Student: The target is MORN repeat-containing protein 2, from Eumetazoa: MPAPPVLKGVYIFPNGDRYDGEYVMIDGNLQRNGYGTHTTPDGHRYEGQWIADRMLGKGCLTHPSGASYDGEFMDNKFHGRGKYSWPDGSYVMCNFNDNLLNGQGTYVDPRGQAWVGNFNKLQANNLRFVLNMKT

The starting binder is: MEEKEEIEKKEKLLEKLNKKIYKISKKILMEYLQFRIFNKLLFSEKAGDPDFREKLNELFEEAKEELKKVDNAEEAEKILEKYFEKFIEEFEQ

Backbone model:
């Protein structure tokens, strides 16, 4: 069975969202598939890979606050290696599992001071950071 | 000895960072709930109506307040599912 052709363009959804990128038509409906940018009227923006209307692969999600996640996605969730950034310039680089931090990572504060540690989901127990400071 | 003072300062900084990670983790989960709901509304003209969006924002604020009260991922996931189901019941009719 041949795959449906990949198309490219701008589409304005009835709800006001905007998609600019690659898609396929399945049973008369647009399905985001390939590289594309999705924006909402309230300021959310995703630019990256899509498979079957799901964020999957590399992408960047920016929130209205200016916070962002740049990294790997699986099934619309942060999953894999990624960087979560705050508007004040601080960020964390870590593995994510189903949206939550999981494993070895680095936090960099607004002044650029780096902290290496192990991050464990929503529950912040047993996190250990190695301060990059003089003794 | 200054070693004890340095250990105490590092522990205080770790506590502050843990609170920050805890807060952003809940924010990420809350935004995932919003994404699920808005993704269901892509082809809904009602989703562009200000009164509809105001009621939807009230749902999100309720979810956010309840999410503040829990401290583990399993309870947080139950809250997200509860509010997604509440959306289905109240808004997709």
């Amino acid at each position: 069975m041949p795959a449906p052709p990949v198309l490219k363009g701008v589409y304005i959804f009835p709800n006001g969202d905007r998609y600019d990128g690659e898609y396929v038509m399945i049973d008369g409906n647009l399905q985001r598939n390939g590289y594309g940018t999705h924006t909402t009227p309230d300021g959310h923006r995703y630019e990256g890979q899509w498979i079957a209307d799901r964020m999957l692969g590399k992408g960047c999600l920016t929130h209205p606050s200016g916070a962002s996640y740049d990294g790997e996605f699986m099934d619309n969730k942060f999953h894999g290696r990624g960087k979560y950034s705050w508007p004040d310039g601080s960020y964390v680089m870590c593995n994510f599992n189903d949206n939550l931090l999981n494993g070895q990572g680095t936090y960099v504060d607004p002044r650029g001071q780096a902290w290496v540690g192990n991050f464990n989901k929503l529950q912040a127990n047993n996190l250990r950071f190695v301060l990059n400071m003089k003794t | 000895m200054e070693e004890k003072e340095e250990i105490e300062k590092k522990e205080k900084l770790l506590e502050k960072l843990n609170k920050k990670i805890y807060k952003i983790s809940k924010k990420i989960l809350m935004e995932y709930l919003q994404f699920r709901i808005f993704n269901k509304l892509l082809f809904s003209e009602k989703a562009g109506d200000p009164d509809f969006r105001e009621k939807l924002n009230e749902l999100f604020e309720e979810a956010k307040e309840e999410l503040k009260k829990v401290d583990n991922a399993e309870e947080a996931e139950k809250i997200l599912e509860k509010y997604f189901e509440k959306f289905i019941e109240e808004f997709e009719q």

Tutor: All structures and binding changes here are computed predictions, not laboratory measurements.

Student: Is the mutation E45D an upgrade?

Tutor: No, more of a predicted sidegrade. The binder's loop residue Glu45 only grazes target Pro14, and the shorter aspartate has no steady contact, so little seems at stake. The starting design remains the current lead.

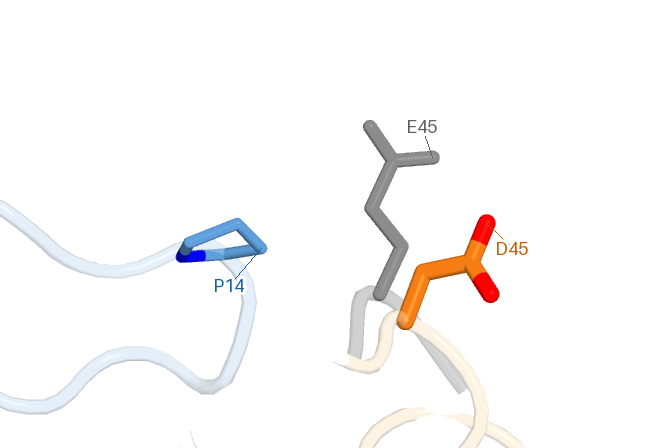
E45D near target Pro14, with the old side chain gray, the new one orange and target residues blue. Each close-up shows one of several predicted models, with close polar atoms joined by dashes; only those that persist from model to model count as bonds in the text.

Student: Does D71L push affinity up or down?

Tutor: Far down, in the prediction, with no reliable pose. The binder's loop residue Asp71 only brushes target Leu122 and Gln123, which hardly explains it. Aspartate may help shape that loop in a way leucine cannot.

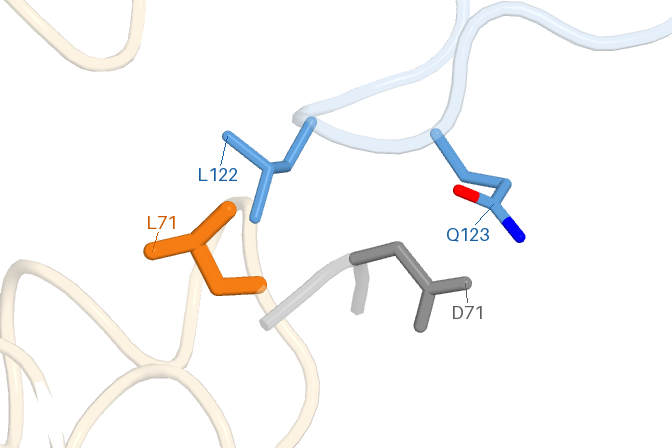
D71L laid onto the earlier pose, near target Leu122 and Gln123.

Student: Does combining L29F and L42M damage the interface?

Tutor: Yes, predicted binding suffers badly, and the binder's placement becomes uncertain. Its Leu29, in helix 1, rested on target Leu100, while its loop residue Leu42 lay against target Phe13 and Asp17. The bulkier phenylalanine may not fit, but either mutation could be responsible.

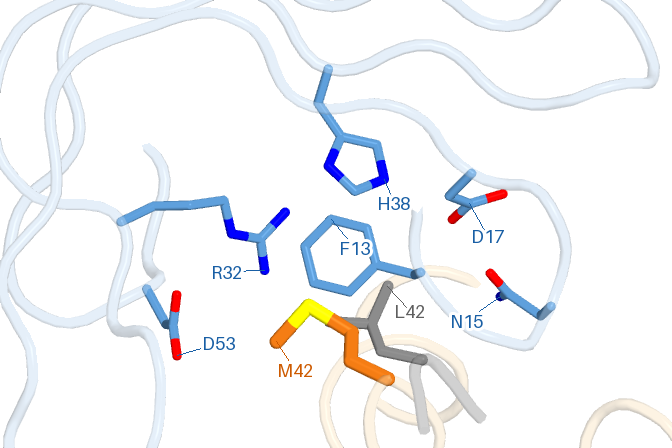
L42M near target Phe13, Asn15 and Asp17.

Student: Does the candidate with E2S and N18S bind more tightly than the current lead?

Tutor: No, predicted binding is essentially unchanged, so neither is kept. Binder position 2 makes no lasting contact either way. At 18, in helix 1, serine loses asparagine's packing on target Ala124 but preserves the hydrogen bond to its backbone.

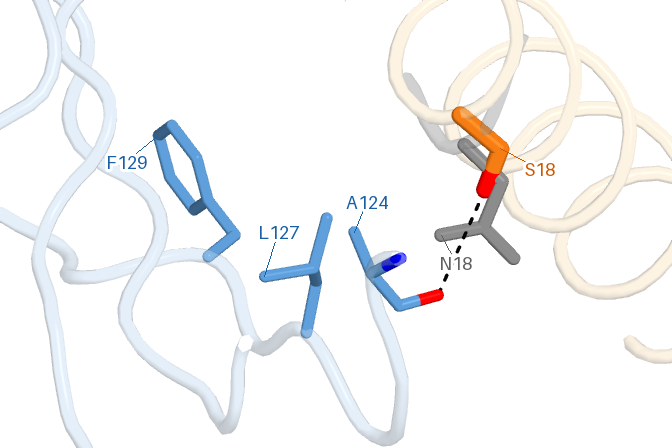
N18S near target Ala124 and Leu127.

Student: Is L42K an upgrade?

Tutor: Yes, a predicted upgrade, and it becomes the current lead. Like leucine, binder Lys42 leans on target Phe13. It gives up contacts with target Asp17 and Asn15 but forms a salt bridge with target Asp53. Lysine's hydrocarbon stem and charged tip plausibly suit this mixed surface, despite the like charge of target Arg32 nearby. Binder Glu31 also gains a hydrogen bond to target His44.

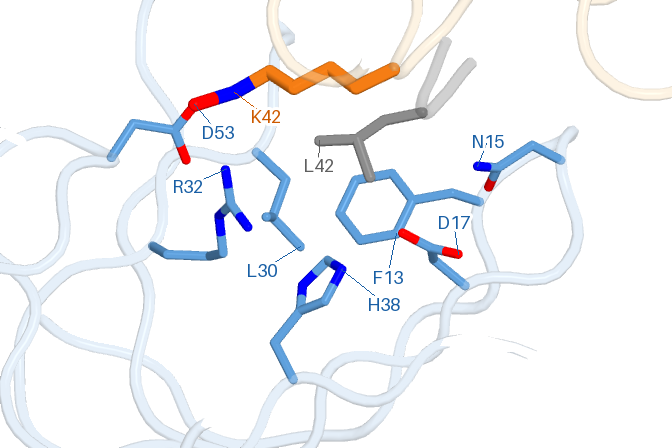
L42K among target Phe13, Arg32 and Asp53.

Student: Which way do I24E and I28K move affinity?

Tutor: Sharply down, as modelled. In helix 1, binder Ile24 sat against target Tyr84 and Trp86, and binder Ile28 against target Phe78, Tyr84 and Asn99. Now the pose shifts: the glutamate leaves Trp86 and hydrogen-bonds to target Ser65, and the lysine makes only glancing contacts. This aromatic patch probably favors nonpolar partners, though the two effects cannot be separated.

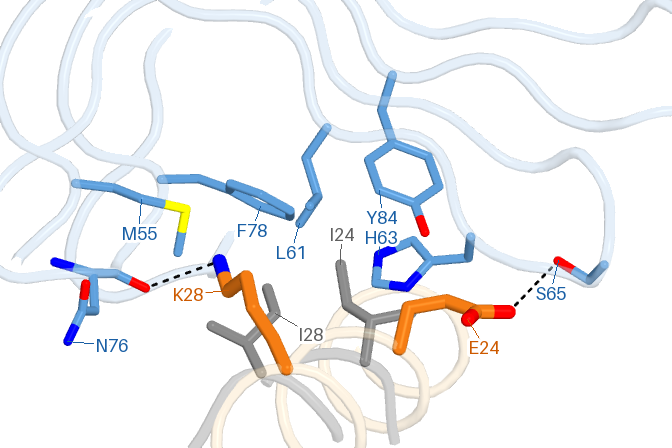
I24E and I28K near target His63, Ser65, Phe78 and Tyr84, with the old binder laid onto the new pose.

Student: Do Y22F and I24L damage the interface?

Tutor: No, binding is predicted to hold, and the current lead stays. Binder Phe22 lies against target Leu122 as tyrosine did, and binder Leu24 still covers target Tyr84 and Trp86. Similar hydrophobic side chains apparently serve equally well.

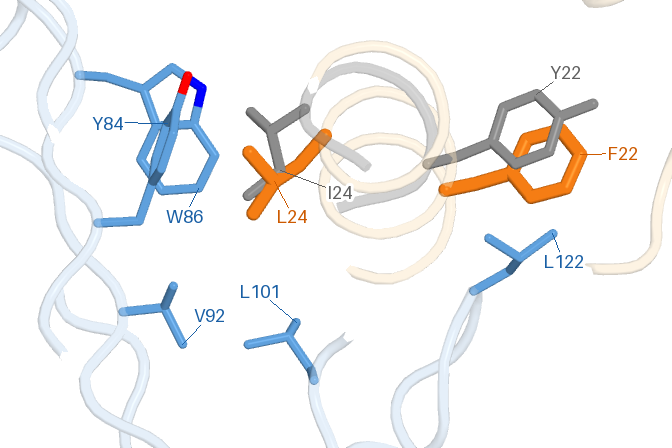
Y22F and I24L near target Tyr84, Trp86 and Leu122.

Student: Do N18S and G48N give tighter binding?

Tutor: No, computed binding is about the same, so neither is adopted. Binder Ser18 again keeps the hydrogen bond to target Ala124, though it loses packing on target Gln123. The binder's loop residue Gly48 only skimmed target Pro14 and Asn15. Asparagine hydrogen-bonds to the former's backbone and rests on the latter, without evident net benefit.

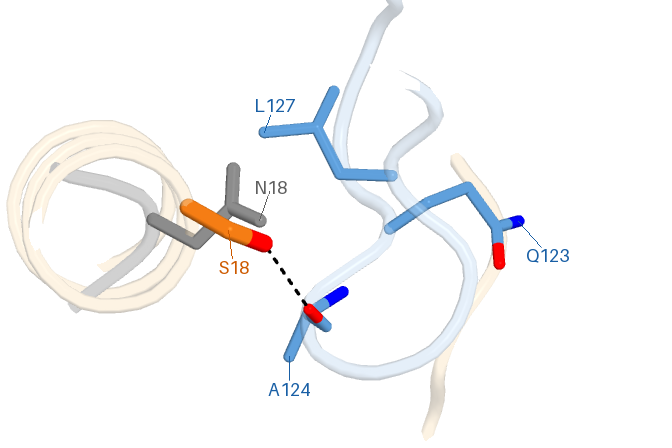
N18S near target Gln123, Ala124 and Leu127.

Student: Is K42I with F43Y an upgrade?

Tutor: No, a predicted downgrade. Binder Ile42 still meets target Phe13 but cannot form the salt bridge to target Asp53. Binder Tyr43 keeps phenylalanine's contacts with target Tyr11 and Phe13, while trading packing on target Asn29 and Leu30 for contact with Pro14 and a hydrogen bond to Leu30's backbone. The lost bridge is a likely cause, though tyrosine may contribute.

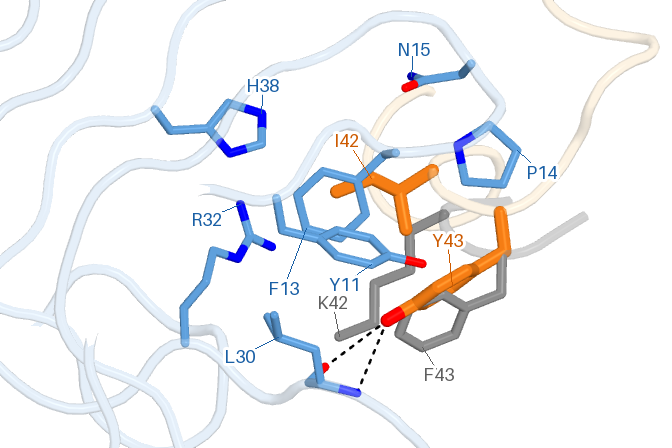
K42I and F43Y near target Tyr11, Phe13 and Leu30.

Student: Does L80Q raise or lower affinity?

Tutor: It lowers predicted affinity. Binder position 80, in helix 3, has no steady target contact with either residue. Yet binder Ile28 loses target Tyr84, and binder Leu29 loses target Leu100. Perhaps leucine supports helix 1 from within the fold, a job polar glutamine does poorly.

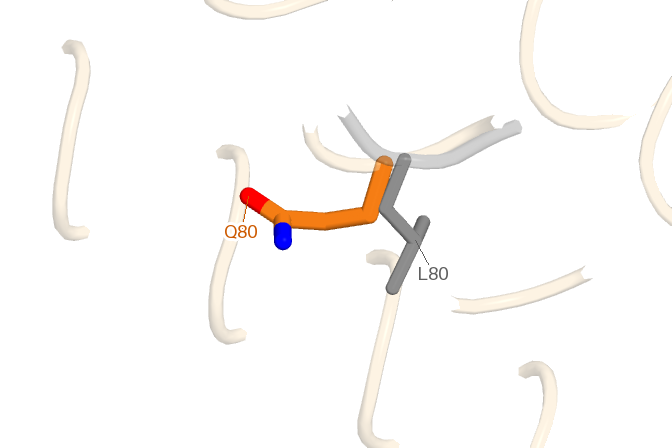
L80Q, with no target residue close enough to draw.

Student: Do L13E and L41Y harm the interface?

Tutor: No, they are predicted to benefit binding, and this candidate becomes the current lead. Both are in helix 1. Binder Glu13 packs against target Trp115 as leucine did, but brings a like charge near target Asp109. Binder Tyr41 just reaches target Asn15, where leucine had no stable contact. These contacts don't explain the gain, and neither mutation can be credited alone.

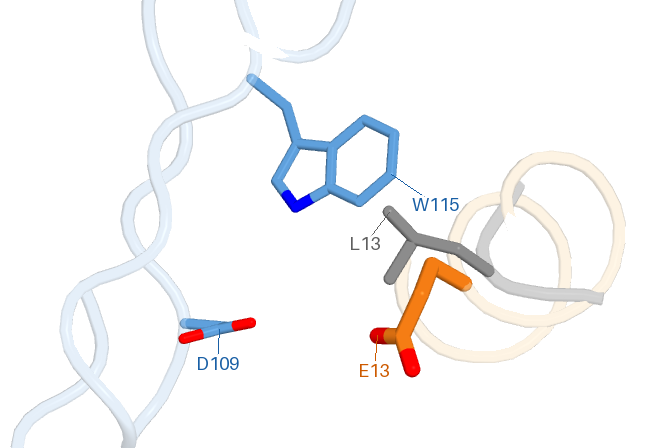
L13E near target Asp109 and Trp115.

Student: Does the N39L variant bind more tightly?

Tutor: No, predicted binding is far weaker. Binder Asn39, late in helix 1, hydrogen-bonds to target Arg32. Leucine cannot, and settles against target Trp50 instead. Further along the interface, binder Lys20 loses its packing on target Trp86. The hydrogen bond may help hold the whole helix in position.

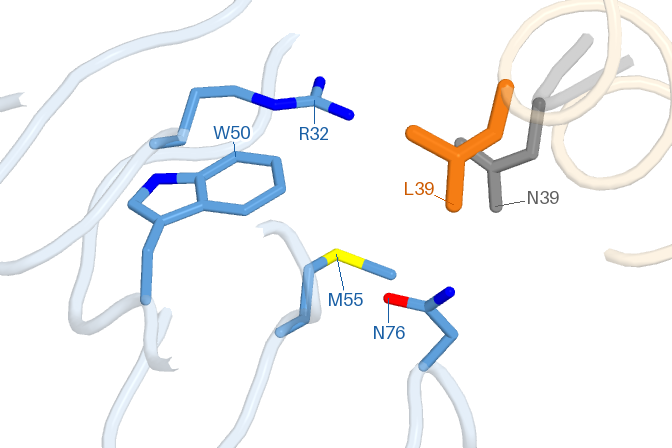
N39L near target Arg32 and Trp50, with the old binder laid onto the new pose.

Student: Is L17M with R36Q an upgrade?

Tutor: No, a modelled downgrade. In helix 1, binder Leu17 nestles among target Tyr107, Phe119 and Leu127. Methionine keeps Tyr107 but swaps the others for target Trp115. The pose moves, and binder Lys20 loses its hydrogen bonds to target Ser90 and Tyr107. Branched leucine may fit better, although binder position 36, without steady target contacts either way, could matter too.

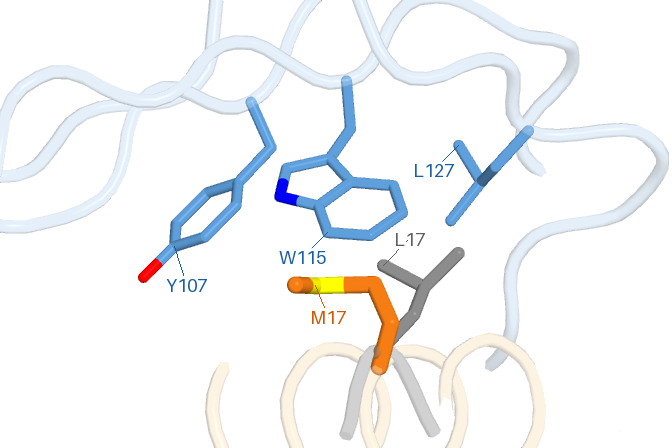
L17M near target Tyr107, Trp115 and Leu127, with the old binder laid onto the new pose.

Student: Does E74D push affinity up or down?

Tutor: Neither direction, the prediction suggests, so it is not kept. Binder position 74, in helix 3, retains its charge and has no lasting target contact before or after.

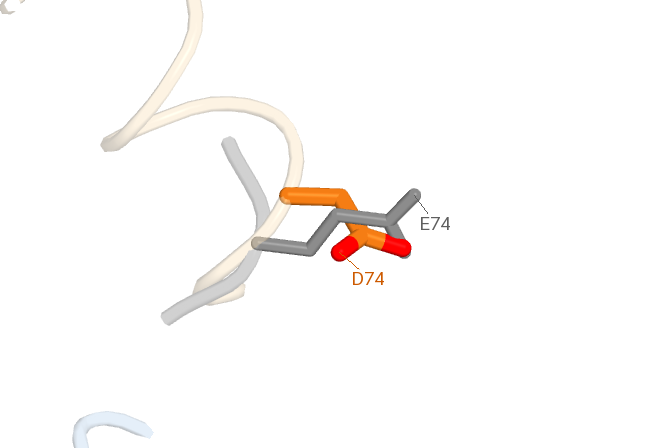
E74D, with no target residue close enough to draw.

Student: Do G48K and F84W damage the interface?

Tutor: No, predicted binding improves, making this the current lead. Binder Lys48 packs against target Pro14, which glycine only grazed. Binder position 84, in helix 3, stays off the target, so tryptophan might act through the fold. Binder Leu17 also gains target Ala124, and binder Phe35 gains target His38. Either mutation could be behind the improvement.

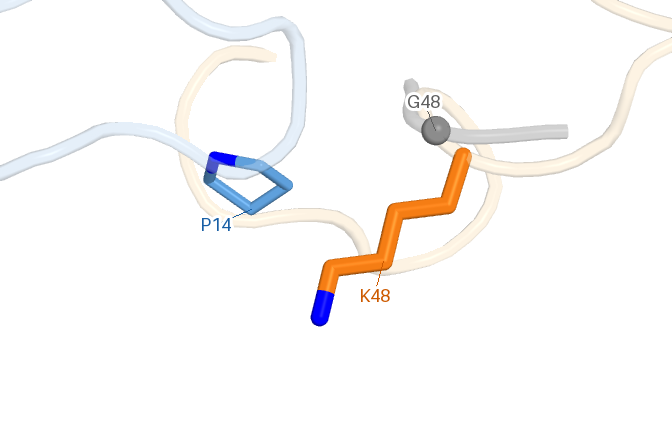
G48K beside target Pro14.

Student: Does the K10E variant bind more tightly?

Tutor: No, expected binding is essentially unchanged, and the current lead stands. Early in helix 1, binder Glu10 keeps lysine's contact with target Trp115 and adds target Arg128, though without a salt bridge. The site seems to accept either charge.

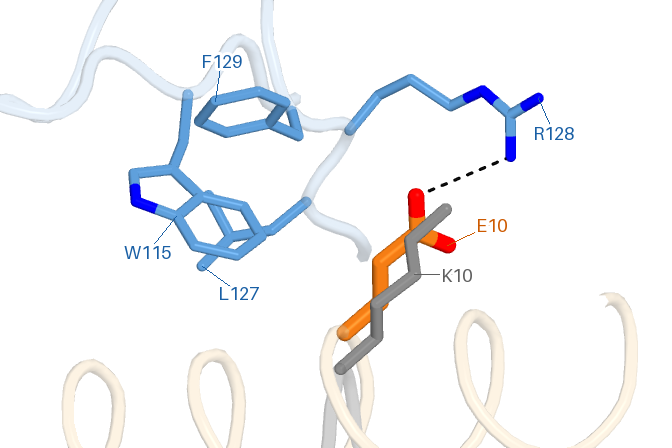
K10E near target Trp115 and Arg128.

Student: Is E74D an upgrade on this lead?

Tutor: No, a predicted sidegrade, again left out. Binder Asp74 now brushes target Lys121, where glutamate had no steady contact, but apparently too lightly to matter.

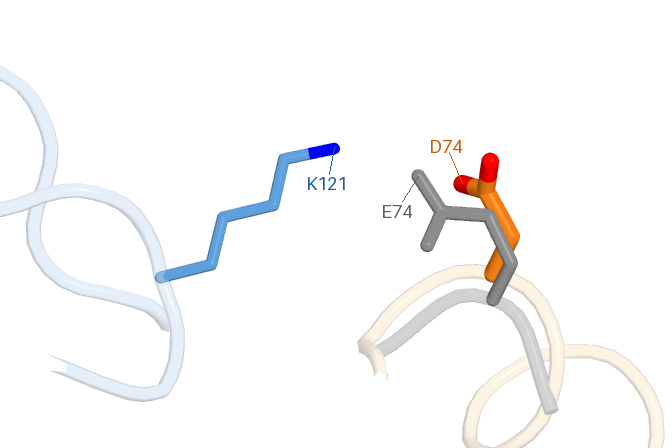
E74D near target Lys121.

Student: Where do F35Y and F38Q take affinity?

Tutor: Down, by prediction. In helix 1, binder Phe35 contacts target His38, Trp50, Met55 and Asn76, and tyrosine retains only Met55 and Asn76. Binder Phe38 spreads over target Phe13, Asn15, Asp17 and His38, whereas glutamine merely skims Asn15. Lost ring packing at either position could account for it.

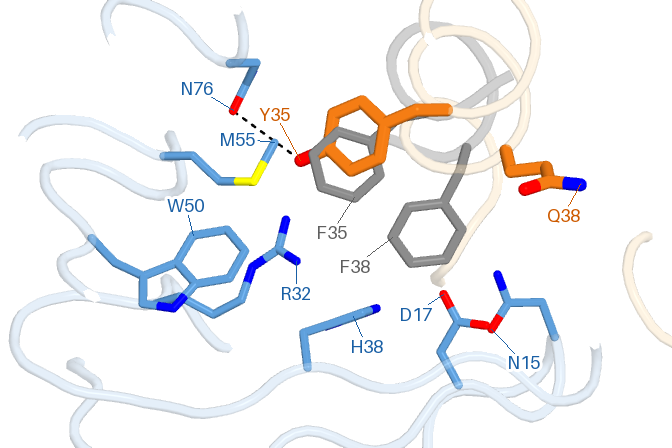
F35Y and F38Q near target Asn15, His38, Trp50 and Met55.

Student: Do S25G and F38Q damage the interface?

Tutor: Yes, predicted binding suffers, and the pose shifts. Binder Gln38 hydrogen-bonds to target Asn15 and Asp17 but lacks the ring's packing. Binder Ser25 only lightly touched target Leu100, Lys121 and Leu122; glycine just grazes Leu122 and may loosen helix 1. Both candidates carrying F38Q fall back, which suggests the ring matters, though neither isolates it.

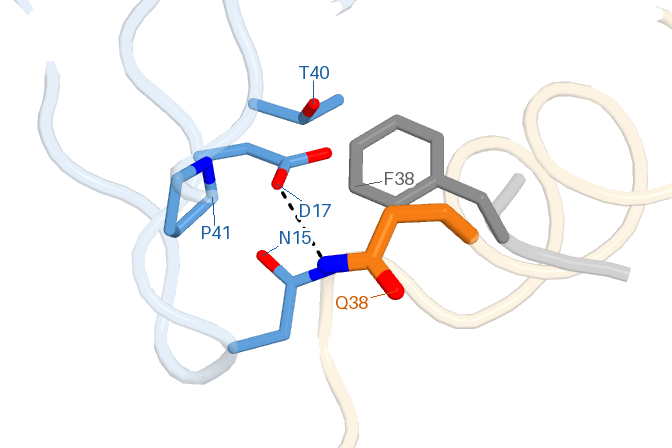
F38Q near target Asn15 and Asp17, with the old binder laid onto the new pose.

Student: Which design is best overall?

Tutor: The one carrying L13E, L41Y, L42K, G48K and F84W. Its interface is confidently modelled, and its predicted binding is far better than the starting design's.

Its sequence is: MEEKEEIEKKEKELEKLNKKIYKISKKILMEYLQFRIFNKYKFSEKAKDPDFREKLNELFEEAKEELKKVDNAEEAEKILEKYWEKFIEEFEQ

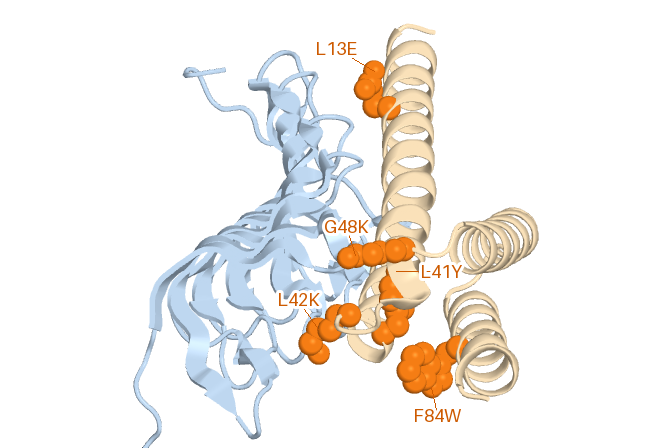
The final complex, with the target pale blue, the binder pale orange and side chains that differ from the start as orange spheres.

Student: So what does this target want from a binder?

Tutor: The predictions favor a long helix laying hydrophobic side chains across the target's aromatic strands. On the binder, that means leucine at 17 against target Tyr107 and Phe119, aliphatic residues at 21, 24, 28 and 29, and phenylalanines at 35, 38 and, in the following loop, 43.

They also favor well-placed polar groups: binder Asn39 for target Arg32, binder Lys42 for target Asp53, and binder Lys20 for target Asp88, Ser90 and Tyr107. Binder position 18 can reach the backbone of target Ala124 with asparagine or serine, while binder positions 10, 45 and 74 tolerate the changes tried.

They argue against charging binder positions 24 and 28 together, putting leucine at 39 and, less certainly, giving up the ring at 38. The binder's Asp71 and Leu80 also look worth preserving, despite having little or no contact with the target.